# Editing an antibody Fv against BolA-like protein 2

The target, BolA-like protein 2: MELSADYLREKLRQDLEAEHVEVEDTTLNRCATSFRVLVVSAKFEGKPLLQRHRLVNECLAEELPHIHAFEQKTLTPEQWTRQRRE

The starting Fv, numbered sequentially along each chain: VH: QVQLVQSGAEVKKPGSSVKVSCKASGGNFSRSLTIWVRQAPGQGLEWMGRIRPVLDTLNYAQKFQGRVTITADKSTTTAYMELSSLRSEDTAVYYCARRGTEPGLLAIADWGQGTLVTVSS VL: DIQMTQSPSTLSASVGDRVTITCRASQSISDFLAWYQQKPGKAPKLLIYKTSTLQSGVPSRFSGSGSGTEFTLTISSLQPDDFATYYCQQTLSYPWTFGQGTKLEIK

Structure prediction before any mutation:
Amino acid sequence: MELSADYLREKLRQDLEAEHVEVEDTTLNRCATSFRVLVVSAKFEGKPLLQRHRLVNECLAEELPHIHAFEQKTLTPEQWTRQRRE
Amino acid sequence: QVQLVQSGAEVKKPGSSVKVSCKASGGNFSRSLTIWVRQAPGQGLEWMGRIRPVLDTLNYAQKFQGRVTITADKSTTTAYMELSSLRSEDTAVYYCARRGTEPGLLAIADWGQGTLVTVSS
Amino acid sequence: DIQMTQSPSTLSASVGDRVTITCRASQSISDFLAWYQQKPGKAPKLLIYKTSTLQSGVPSRFSGSGSGTEFTLTISSLQPDDFATYYCQQTLSYPWTFGQGTKLEIK
């Protein structure tokens, strides 16, 4: 079984109704599968960081047991717009 | 392992509403993506909408927006689809279904047995 | 919405034949394409997802190919159990639209 960045990006985009998703494969030297994700969704509005990360984890509940290292950044649309201007 | 059991066939008059239930066993209901699809007699498959309870996300095809309501009850592991303002064109078999749980699978892997709804005028 | 168009609408074939069904998308769907088989009175059954990945338990005579906007389902040697209606579906974006179906009939 092999997970791809493209698959993760589309699943996150569809399930979280995200307006922007970036997925980077951070697997080193064919070691255990690792990913870094950025998810921008209005579903994060009004939620503390832990709760936003929980939503991503629930979205990928089937995949996470097969991912060695998983890093995530969860932004509201407003936060993403502000970050891009900096 | 995943089994989806739907409520029985119904005969309805135009203008009324129907609510089809879909009882799930196996898998994790709250985390599952439940999808509703219908099929008119002799016709193709038509995607209606979906719900994923744990994410509080819901999506309806534009054709059904305003007439369809999809809900889920975690305590009974049952999803519901309600279609209002019924017309004869709504006569169809209504399926509940689940996106597959295998990593990498973006497709419908499990289907209920279908519920025939007949709208006679 | 992404429109999915199948061809042919009906296909007559004999046991042992190689058959090909085509599915076209109104815009690129990358490889997010699934195929289903449906027999009368039954729910659809998943055959292939992500263009070419066979679902568990599906015979190897079924195969899928394509990318972008054009996809094919091929049955290499038709068996009696394969006479059914086949649907493609894009799974890139909601609504996950289906093709109109291809009925595969015994010749």
């Amino acid at each position: 079984m092999e997970l791809s960045a493209d698959y993760l990006r589309e699943k996150l985009r569809q399930d979280l109704e995200a307006e922007h998703v970036e997925v980077e494969d951070t697997t080193l030297n064919r070691c255990a599968t690792s990913f870094r994700v950025l998810v921008v969704s209005a579903k994060f509005e009004g939620k503390p960081l832990l709760q936003r990360h929980r939503l991503v984890n629930e979205c990928l509940a089937e995949e996470l047991p097969h991912i060695h290292a998983f890093e995530q950044k969860t932004l509201t649309p407003e936060q993403w717009t502000r970050q891009r201007r900096e | 392992q995943v089994q989806l059991v739907q409520s029985g066939a119904e005969v309805k008059k135009p203008g009324s509403s129907v609510k089809v239930s879909c009882k799930a066993s196996g898998g994790n209901f709250s985390r599952s993506l439940t999808i509703w699809v219908r099929q008119a007699p002799g016709q193709g498959l038509e995607w209606m909408g979906r719900i994923r309870p744990v994410l509080d996300t819901l999506n309806y095809a534009q054709k059904f927006q305003g007439r369809v309501t999809i809900t889920a009850d975690k305590s009974t592991t049952t999803a519901y689809m309600e279609l209002s303002s019924l017309r004869s064109e709504d006569t169809a078999v209504y399926y509940c279904a689940r996106r597959g749980t295998e990593p990498g699978l973006l497709a419908i892997a499990d289907w209920g047995q279908g519920t025939l709804v007949t709208v006679s005028s | 919405d992404i429109q999915m168009t199948q061809s042919p609408s009906t296909l007559s074939a004999s046991v042992g034949d190689r058959v090909t069904i085509t599915c076209r998308a109104s815009q690129s769907i990358s490889d997010f394409l699934a195929w289903y088989q449906q027999k009368p009175g039954k729910a659809p059954k998943l055959l292939i997802y992500k263009t070419s990945t066979l679902q568990s338990g599906v015979p190897s005579r079924f195969s899928g190919s394509g990318s972008g906007t054009e996809f094919t389902l091929t049955i290499s040697s038709l068996q009696p159990d394969d006479f059914a209606t086949y649907y493609c579906q894009q799974t890139l974006s909601y609504p996950w639209t289906f093709g109109q179906g291809t009925k595969l009939e015994i010749k």

However plausible they look, all structures and binding effects here are computed, not measured.

## 1. Heavy-chain V54T + L105Y

Should we expect the V54T + L105Y mutant to keep, gain or lose binding?

Prediction: Likely to keep it, so the starting design remains the running best.

In CDR-H2, threonine loosens valine's contact with target E58. In CDR-H3, leucine only grazes target Y7, while tyrosine rests against target M1. These shifts may offset each other, but we cannot separate them.

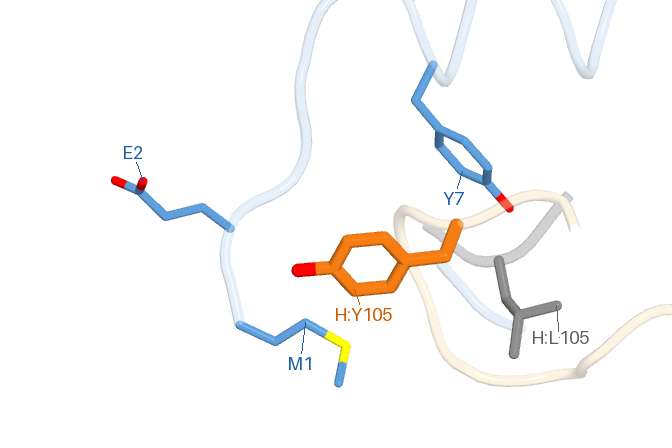
Heavy-chain L105Y with target M1, E2 and Y7; the old side chain is gray, the new one orange and target residues blue. Each close-up shows one of several predicted models, with close polar atoms joined by dashes; the text goes by what most predictions agree on, which may be fewer bonds.

## 2. Heavy-chain D56N

Suppose we introduce D56N. What happens to binding?

Prediction: Modelled binding stays put, and we leave the edit behind.

This CDR-H2 aspartate hydrogen-bonds to target K43 through its backbone, whereas asparagine hardly reaches that lysine. Neither the bond nor the negative charge seems decisive.

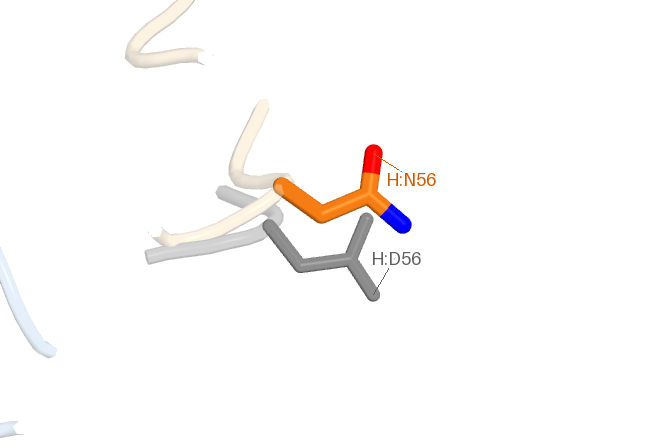
Heavy-chain D56N in close-up.

## 3. Light-chain W96T

Is W96T predicted to strengthen or weaken binding?

Prediction: Expected to weaken it, so tryptophan stays.

The CDR-L3 tryptophan lies against target Q14 and hydrogen-bonds to it. With threonine, no reliable binding arrangement emerges. The small side chain probably cannot fill the space the ring leaves.

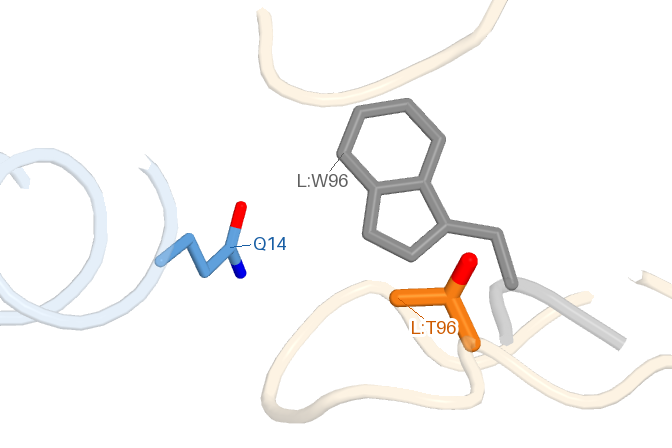
Light-chain W96T with target Q14.

## 4. Heavy-chain R31T + L105T

Does the R31T + L105T mutant improve on the running best?

Prediction: No, roughly equal, and neither edit is kept.

In CDR-H1, arginine forms a salt bridge with target E58 and leans on target A61; threonine merely brushes target E58 and E62. Heavy-chain 105 still skims target Y7. The salt bridge looks dispensable, at least in this pairing.

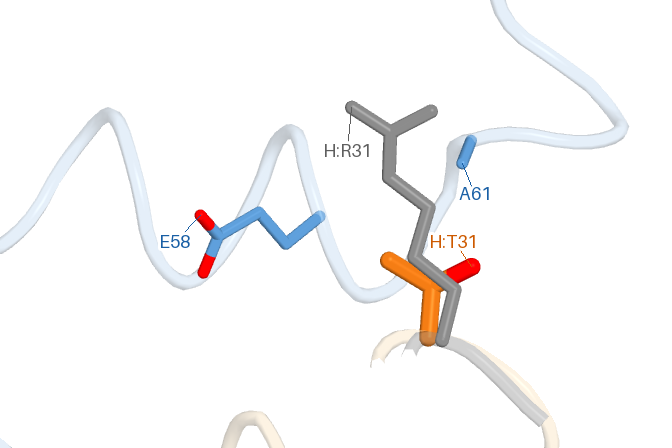
Heavy-chain R31T with target E58 and A61.

## 5. Heavy-chain G104R

Will G104R keep, gain or lose binding?

Prediction: Likely to lose binding, so glycine stays.

This CDR-H3 glycine makes a backbone hydrogen bond to target Y7. The arginine mutant cannot be placed with confidence. Perhaps the loop needs glycine's flexibility, or has no room for a long side chain.

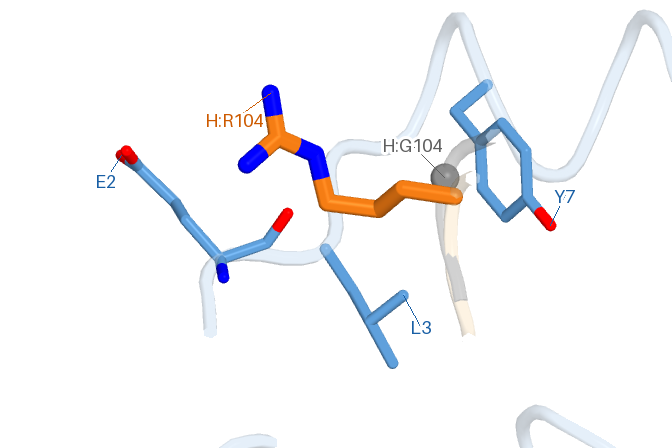
Heavy-chain G104R with target E2, L3 and Y7.

## 6. Heavy-chain L105N

What happens to binding if we introduce L105N?

Prediction: Computed binding increases, and this mutant becomes the running best.

Asparagine, like leucine, only grazes target Y7, so its own contacts do not explain the gain. Elsewhere, heavy-chain P103 now meets target L3, heavy-chain L58 gains a backbone hydrogen bond to target E17, and light-chain W96 loses its hydrogen bond to target Q14. A small polar residue may help CDR-H3 settle differently.

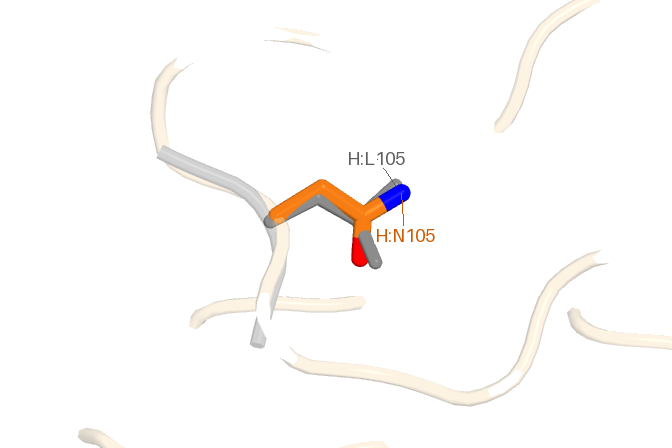
Heavy-chain L105N in close-up.

## 7. Heavy-chain R99N

Should R99N strengthen or weaken binding?

Prediction: Expected to weaken it greatly, so arginine stays.

This CDR-H3 arginine forms a salt bridge with target D15 and lies against target K11 despite their like charges. Asparagine leaves the complex uncertain, plausibly because it lacks both the reach and the charge for that bridge.

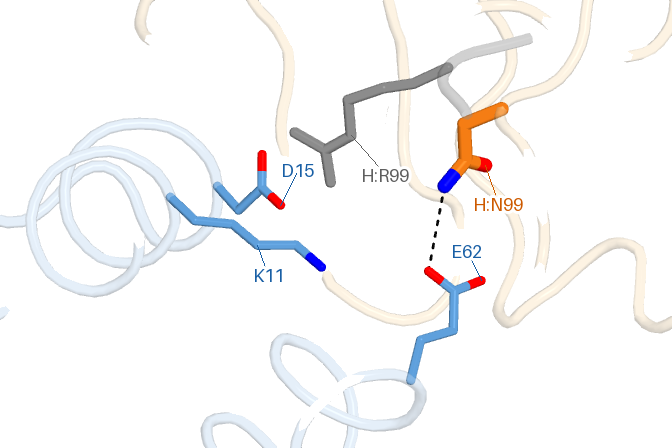
Heavy-chain R99N with target K11, D15 and E62.

## 8. Heavy-chain R99P

Is the R99P mutant an improvement on the running best?

Prediction: No, a large step backward, and we discard it.

Again no dependable arrangement emerges. Proline cannot replace arginine's salt bridge to target D15 and may also distort the loop. Two such different replacements faring badly suggest that arginine itself matters.

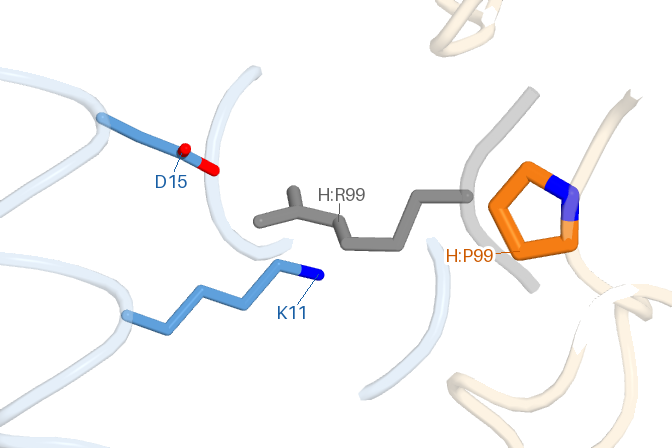
Heavy-chain R99P with target K11 and D15.

## 9. Heavy-chain R31M

Would you expect R31M to keep, gain or lose binding?

Prediction: Likely to lose a great deal, so arginine stays.

Methionine cannot reproduce the salt bridge to target E58, and the mutant's placement is unreliable. Yet threonine is tolerated here in mutant 4, with a different residue at heavy-chain 105. Lost charge alone therefore does not explain this result.

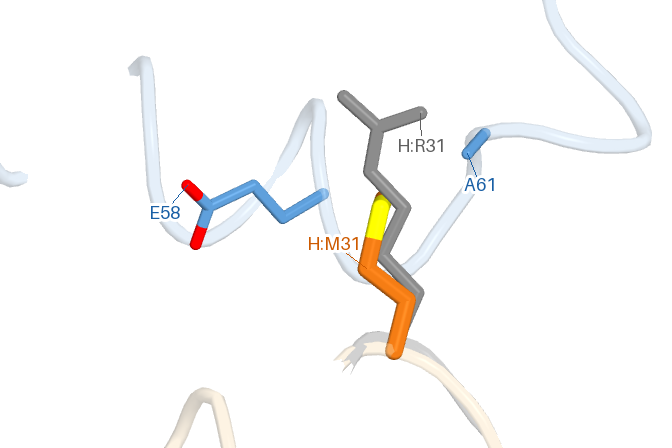
Heavy-chain R31M with target E58 and A61.

## 10. Heavy-chain L58Y

Now we introduce L58Y. What happens to binding?

Prediction: Modelled binding holds steady, and we keep leucine.

Both residues hydrogen-bond to target E17 through the CDR-H2 backbone, which probably explains why swapping the side chain matters little.

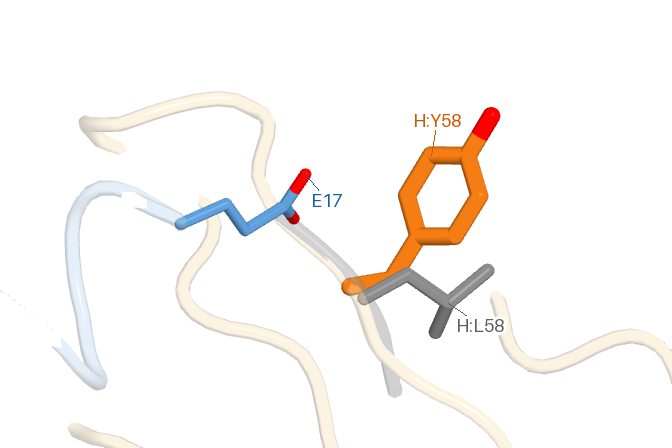
Heavy-chain L58Y with target E17.

## 11. Heavy-chain L106A

Is L106A predicted to strengthen or weaken binding?

Prediction: Neither; predicted binding stays about the same, and the running best stands.

This CDR-H3 leucine sits against target Y7 and K11, while alanine scarcely reaches the tyrosine. Other contacts may compensate: heavy-chain G104 moves its backbone hydrogen bond from target Y7 to E63, and light-chain K50 bonds to the backbone of target E2.

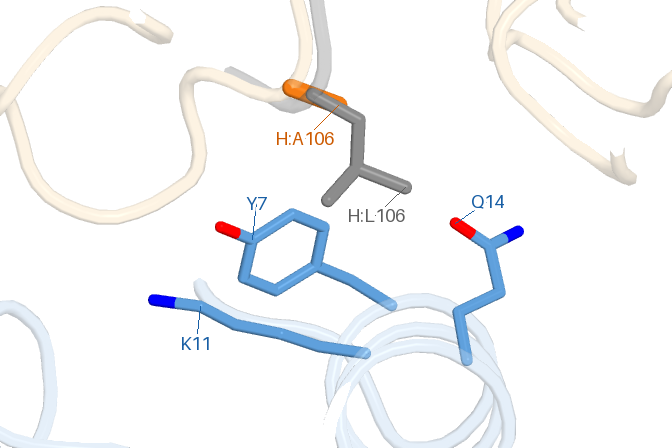
Heavy-chain L106A with target Y7, K11 and Q14.

## 12. Heavy-chain L106M + light-chain S93N

Does heavy-chain L106M + light-chain S93N improve on the running best?

Prediction: Yes, a large improvement, and both edits carry forward.

Methionine preserves leucine's contacts with target Y7 and K11. In CDR-L3, serine only brushes target R13 and Q14, whereas asparagine's longer amide side chain hydrogen-bonds to target R13. Light-chain W96 also regains its bond to target Q14. The added bonds may explain the gain, but neither edit can claim it alone.

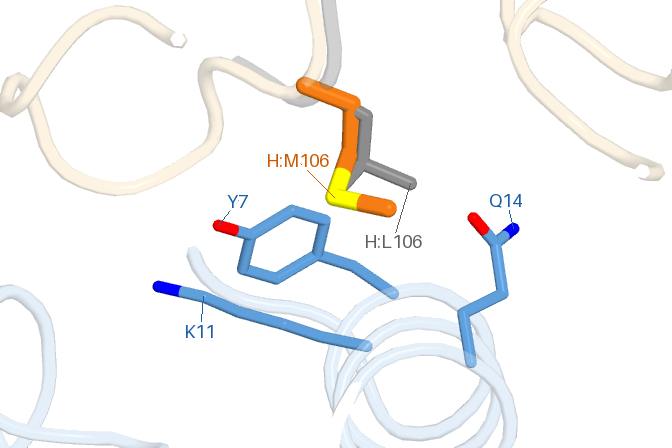
Heavy-chain L106M with target Y7, K11 and Q14.

## 13. Heavy-chain L55I

Will L55I strengthen or weaken binding?

Prediction: Expected to weaken it, so leucine stays.

This CDR-H2 leucine nestles among target D15, L16, L55 and C59. Isoleucine retains only target L16 and C59. It is similarly hydrophobic but branches closer to the backbone, so shape is the likely problem.

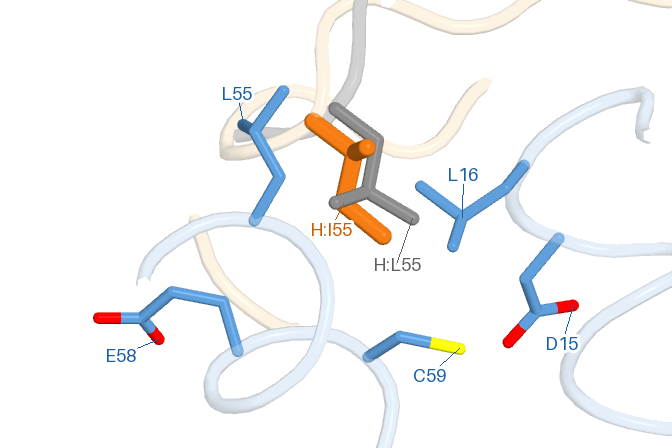
Heavy-chain L55I with target D15, L16, L55, E58 and C59.

## 14. Heavy-chain M106L + light-chain Y94R

Should heavy-chain M106L + light-chain Y94R keep, gain or lose binding?

Prediction: Likely to lose binding, so neither edit is kept.

Leucine still meets target Y7 and K11. In CDR-L3, arginine trades tyrosine's packing against target Q14 for a salt bridge with target E17, while heavy-chain R52 loses some contact with target D15 and C59. Either edit could be responsible; a new salt bridge guarantees nothing.

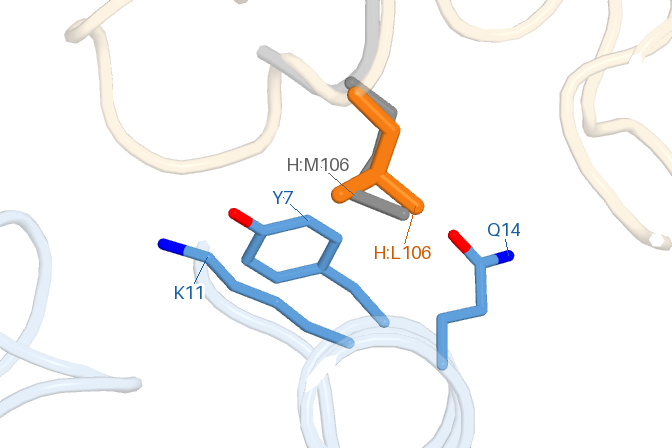
Heavy-chain M106L with target Y7, K11 and Q14.

## 15. Heavy-chain N105Y

What happens to binding when we introduce N105Y?

Prediction: Computed binding decreases sharply, so asparagine stays.

Asparagine skims target Y7, and tyrosine finds no lasting contact. So small a change hardly explains the drop. Since tyrosine also brings no gain in mutant 1, asparagine may particularly suit this loop's shape.

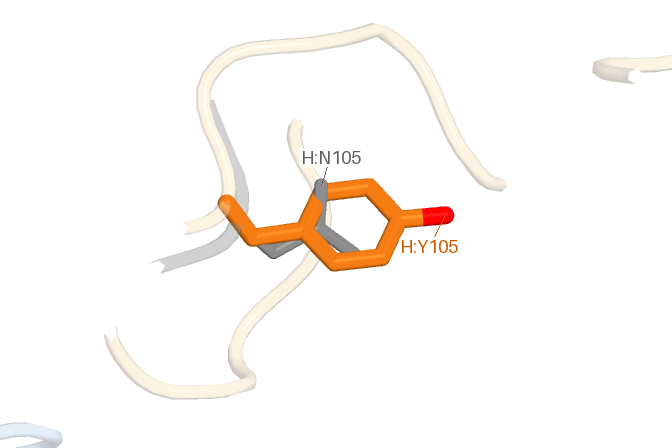
Heavy-chain N105Y in close-up.

## 16. Heavy-chain L55F

Is the L55F mutant an improvement on the running best?

Prediction: No, a large step backward, and we keep leucine.

Phenylalanine touches all of leucine's partners plus target E58. However, heavy-chain R52 loses its packing with target D15 and its salt bridge to target E62, and heavy-chain D56 loses its bond to target K43. The bulky ring may push its neighbors out of position.

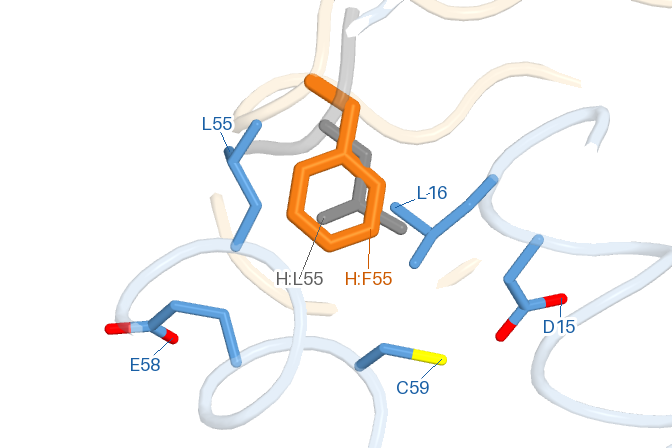
Heavy-chain L55F with target D15, L16, L55, E58 and C59.

## 17. Light-chain F32M

Do you expect F32M to keep, gain or lose binding?

Prediction: Likely to lose binding, so phenylalanine stays.

The CDR-L1 ring rests against target Y7 and E10, but methionine holds only the glutamate. A broad aromatic face seems better at spanning both than a narrow, flexible chain.

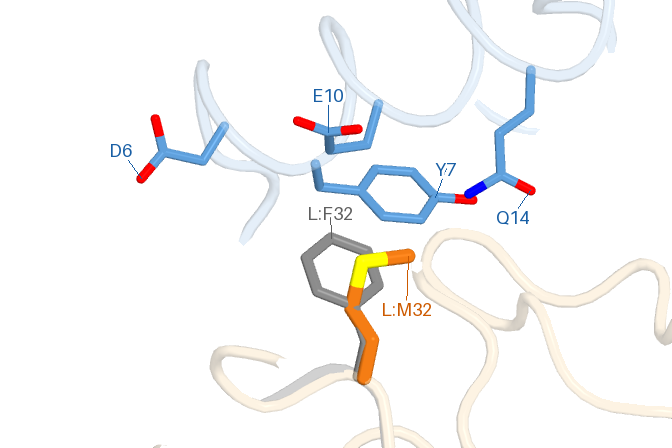
Light-chain F32M with target D6, Y7, E10 and Q14.

## 18. Heavy-chain R52K

Suppose we introduce R52K. What happens to binding?

Prediction: Modelled binding increases, and this mutant becomes the running best.

In CDR-H2, lysine keeps arginine's salt bridge to target D15 and its hydrogen bond to the backbone of target C59, still near the positive target K11. It gives up the bridge to target E62 and the bond to the backbone of target E58. Those losses do not explain a gain, though the slimmer side chain may fit more easily.

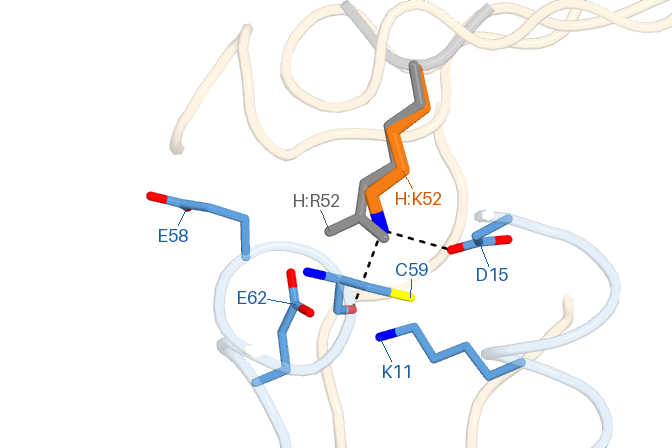
Heavy-chain R52K with target K11, D15, E58, C59 and E62.

## What this target wants from a binder

The overall best carries heavy-chain R52K + L105N + L106M and light-chain S93N. It is predicted to bind far better than the start, with a confidently modelled interface.

Its sequence: VH: QVQLVQSGAEVKKPGSSVKVSCKASGGNFSRSLTIWVRQAPGQGLEWMGRIKPVLDTLNYAQKFQGRVTITADKSTTTAYMELSSLRSEDTAVYYCARRGTEPGNMAIADWGQGTLVTVSS VL: DIQMTQSPSTLSASVGDRVTITCRASQSISDFLAWYQQKPGKAPKLLIYKTSTLQSGVPSRFSGSGSGTEFTLTISSLQPDDFATYYCQQTLNYPWTFGQGTKLEIK

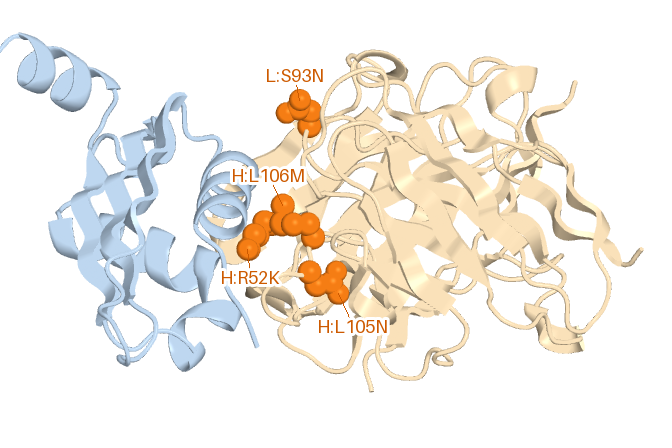
The final complex, with the target pale blue, the binder pale orange and the changed side chains as orange spheres.

The predictions favor positive charge facing target D15, supplied by lysine at heavy-chain 52 and arginine at heavy-chain 99. For the hydrophobic patch around target L16, L55 and C59, they prefer leucine at heavy-chain 55.

Along the target helix from Y7 to Q14, they favor aromatic light-chain F32 and W96, with light-chain Y94 retained. Light-chain N93 and heavy-chain M106 are supported as a pair. CDR-H3 does best with glycine at heavy-chain 104 and asparagine at 105, although the latter hardly touches the target.

They argue against shrinking those aromatics, adding bulk or earlier branching at heavy-chain 55, removing the charge at heavy-chain 99, putting arginine at heavy-chain 104 or tyrosine at 105, and replacing heavy-chain R31 with methionine. Here, how well a side chain fits appears to matter more than how many contacts it makes.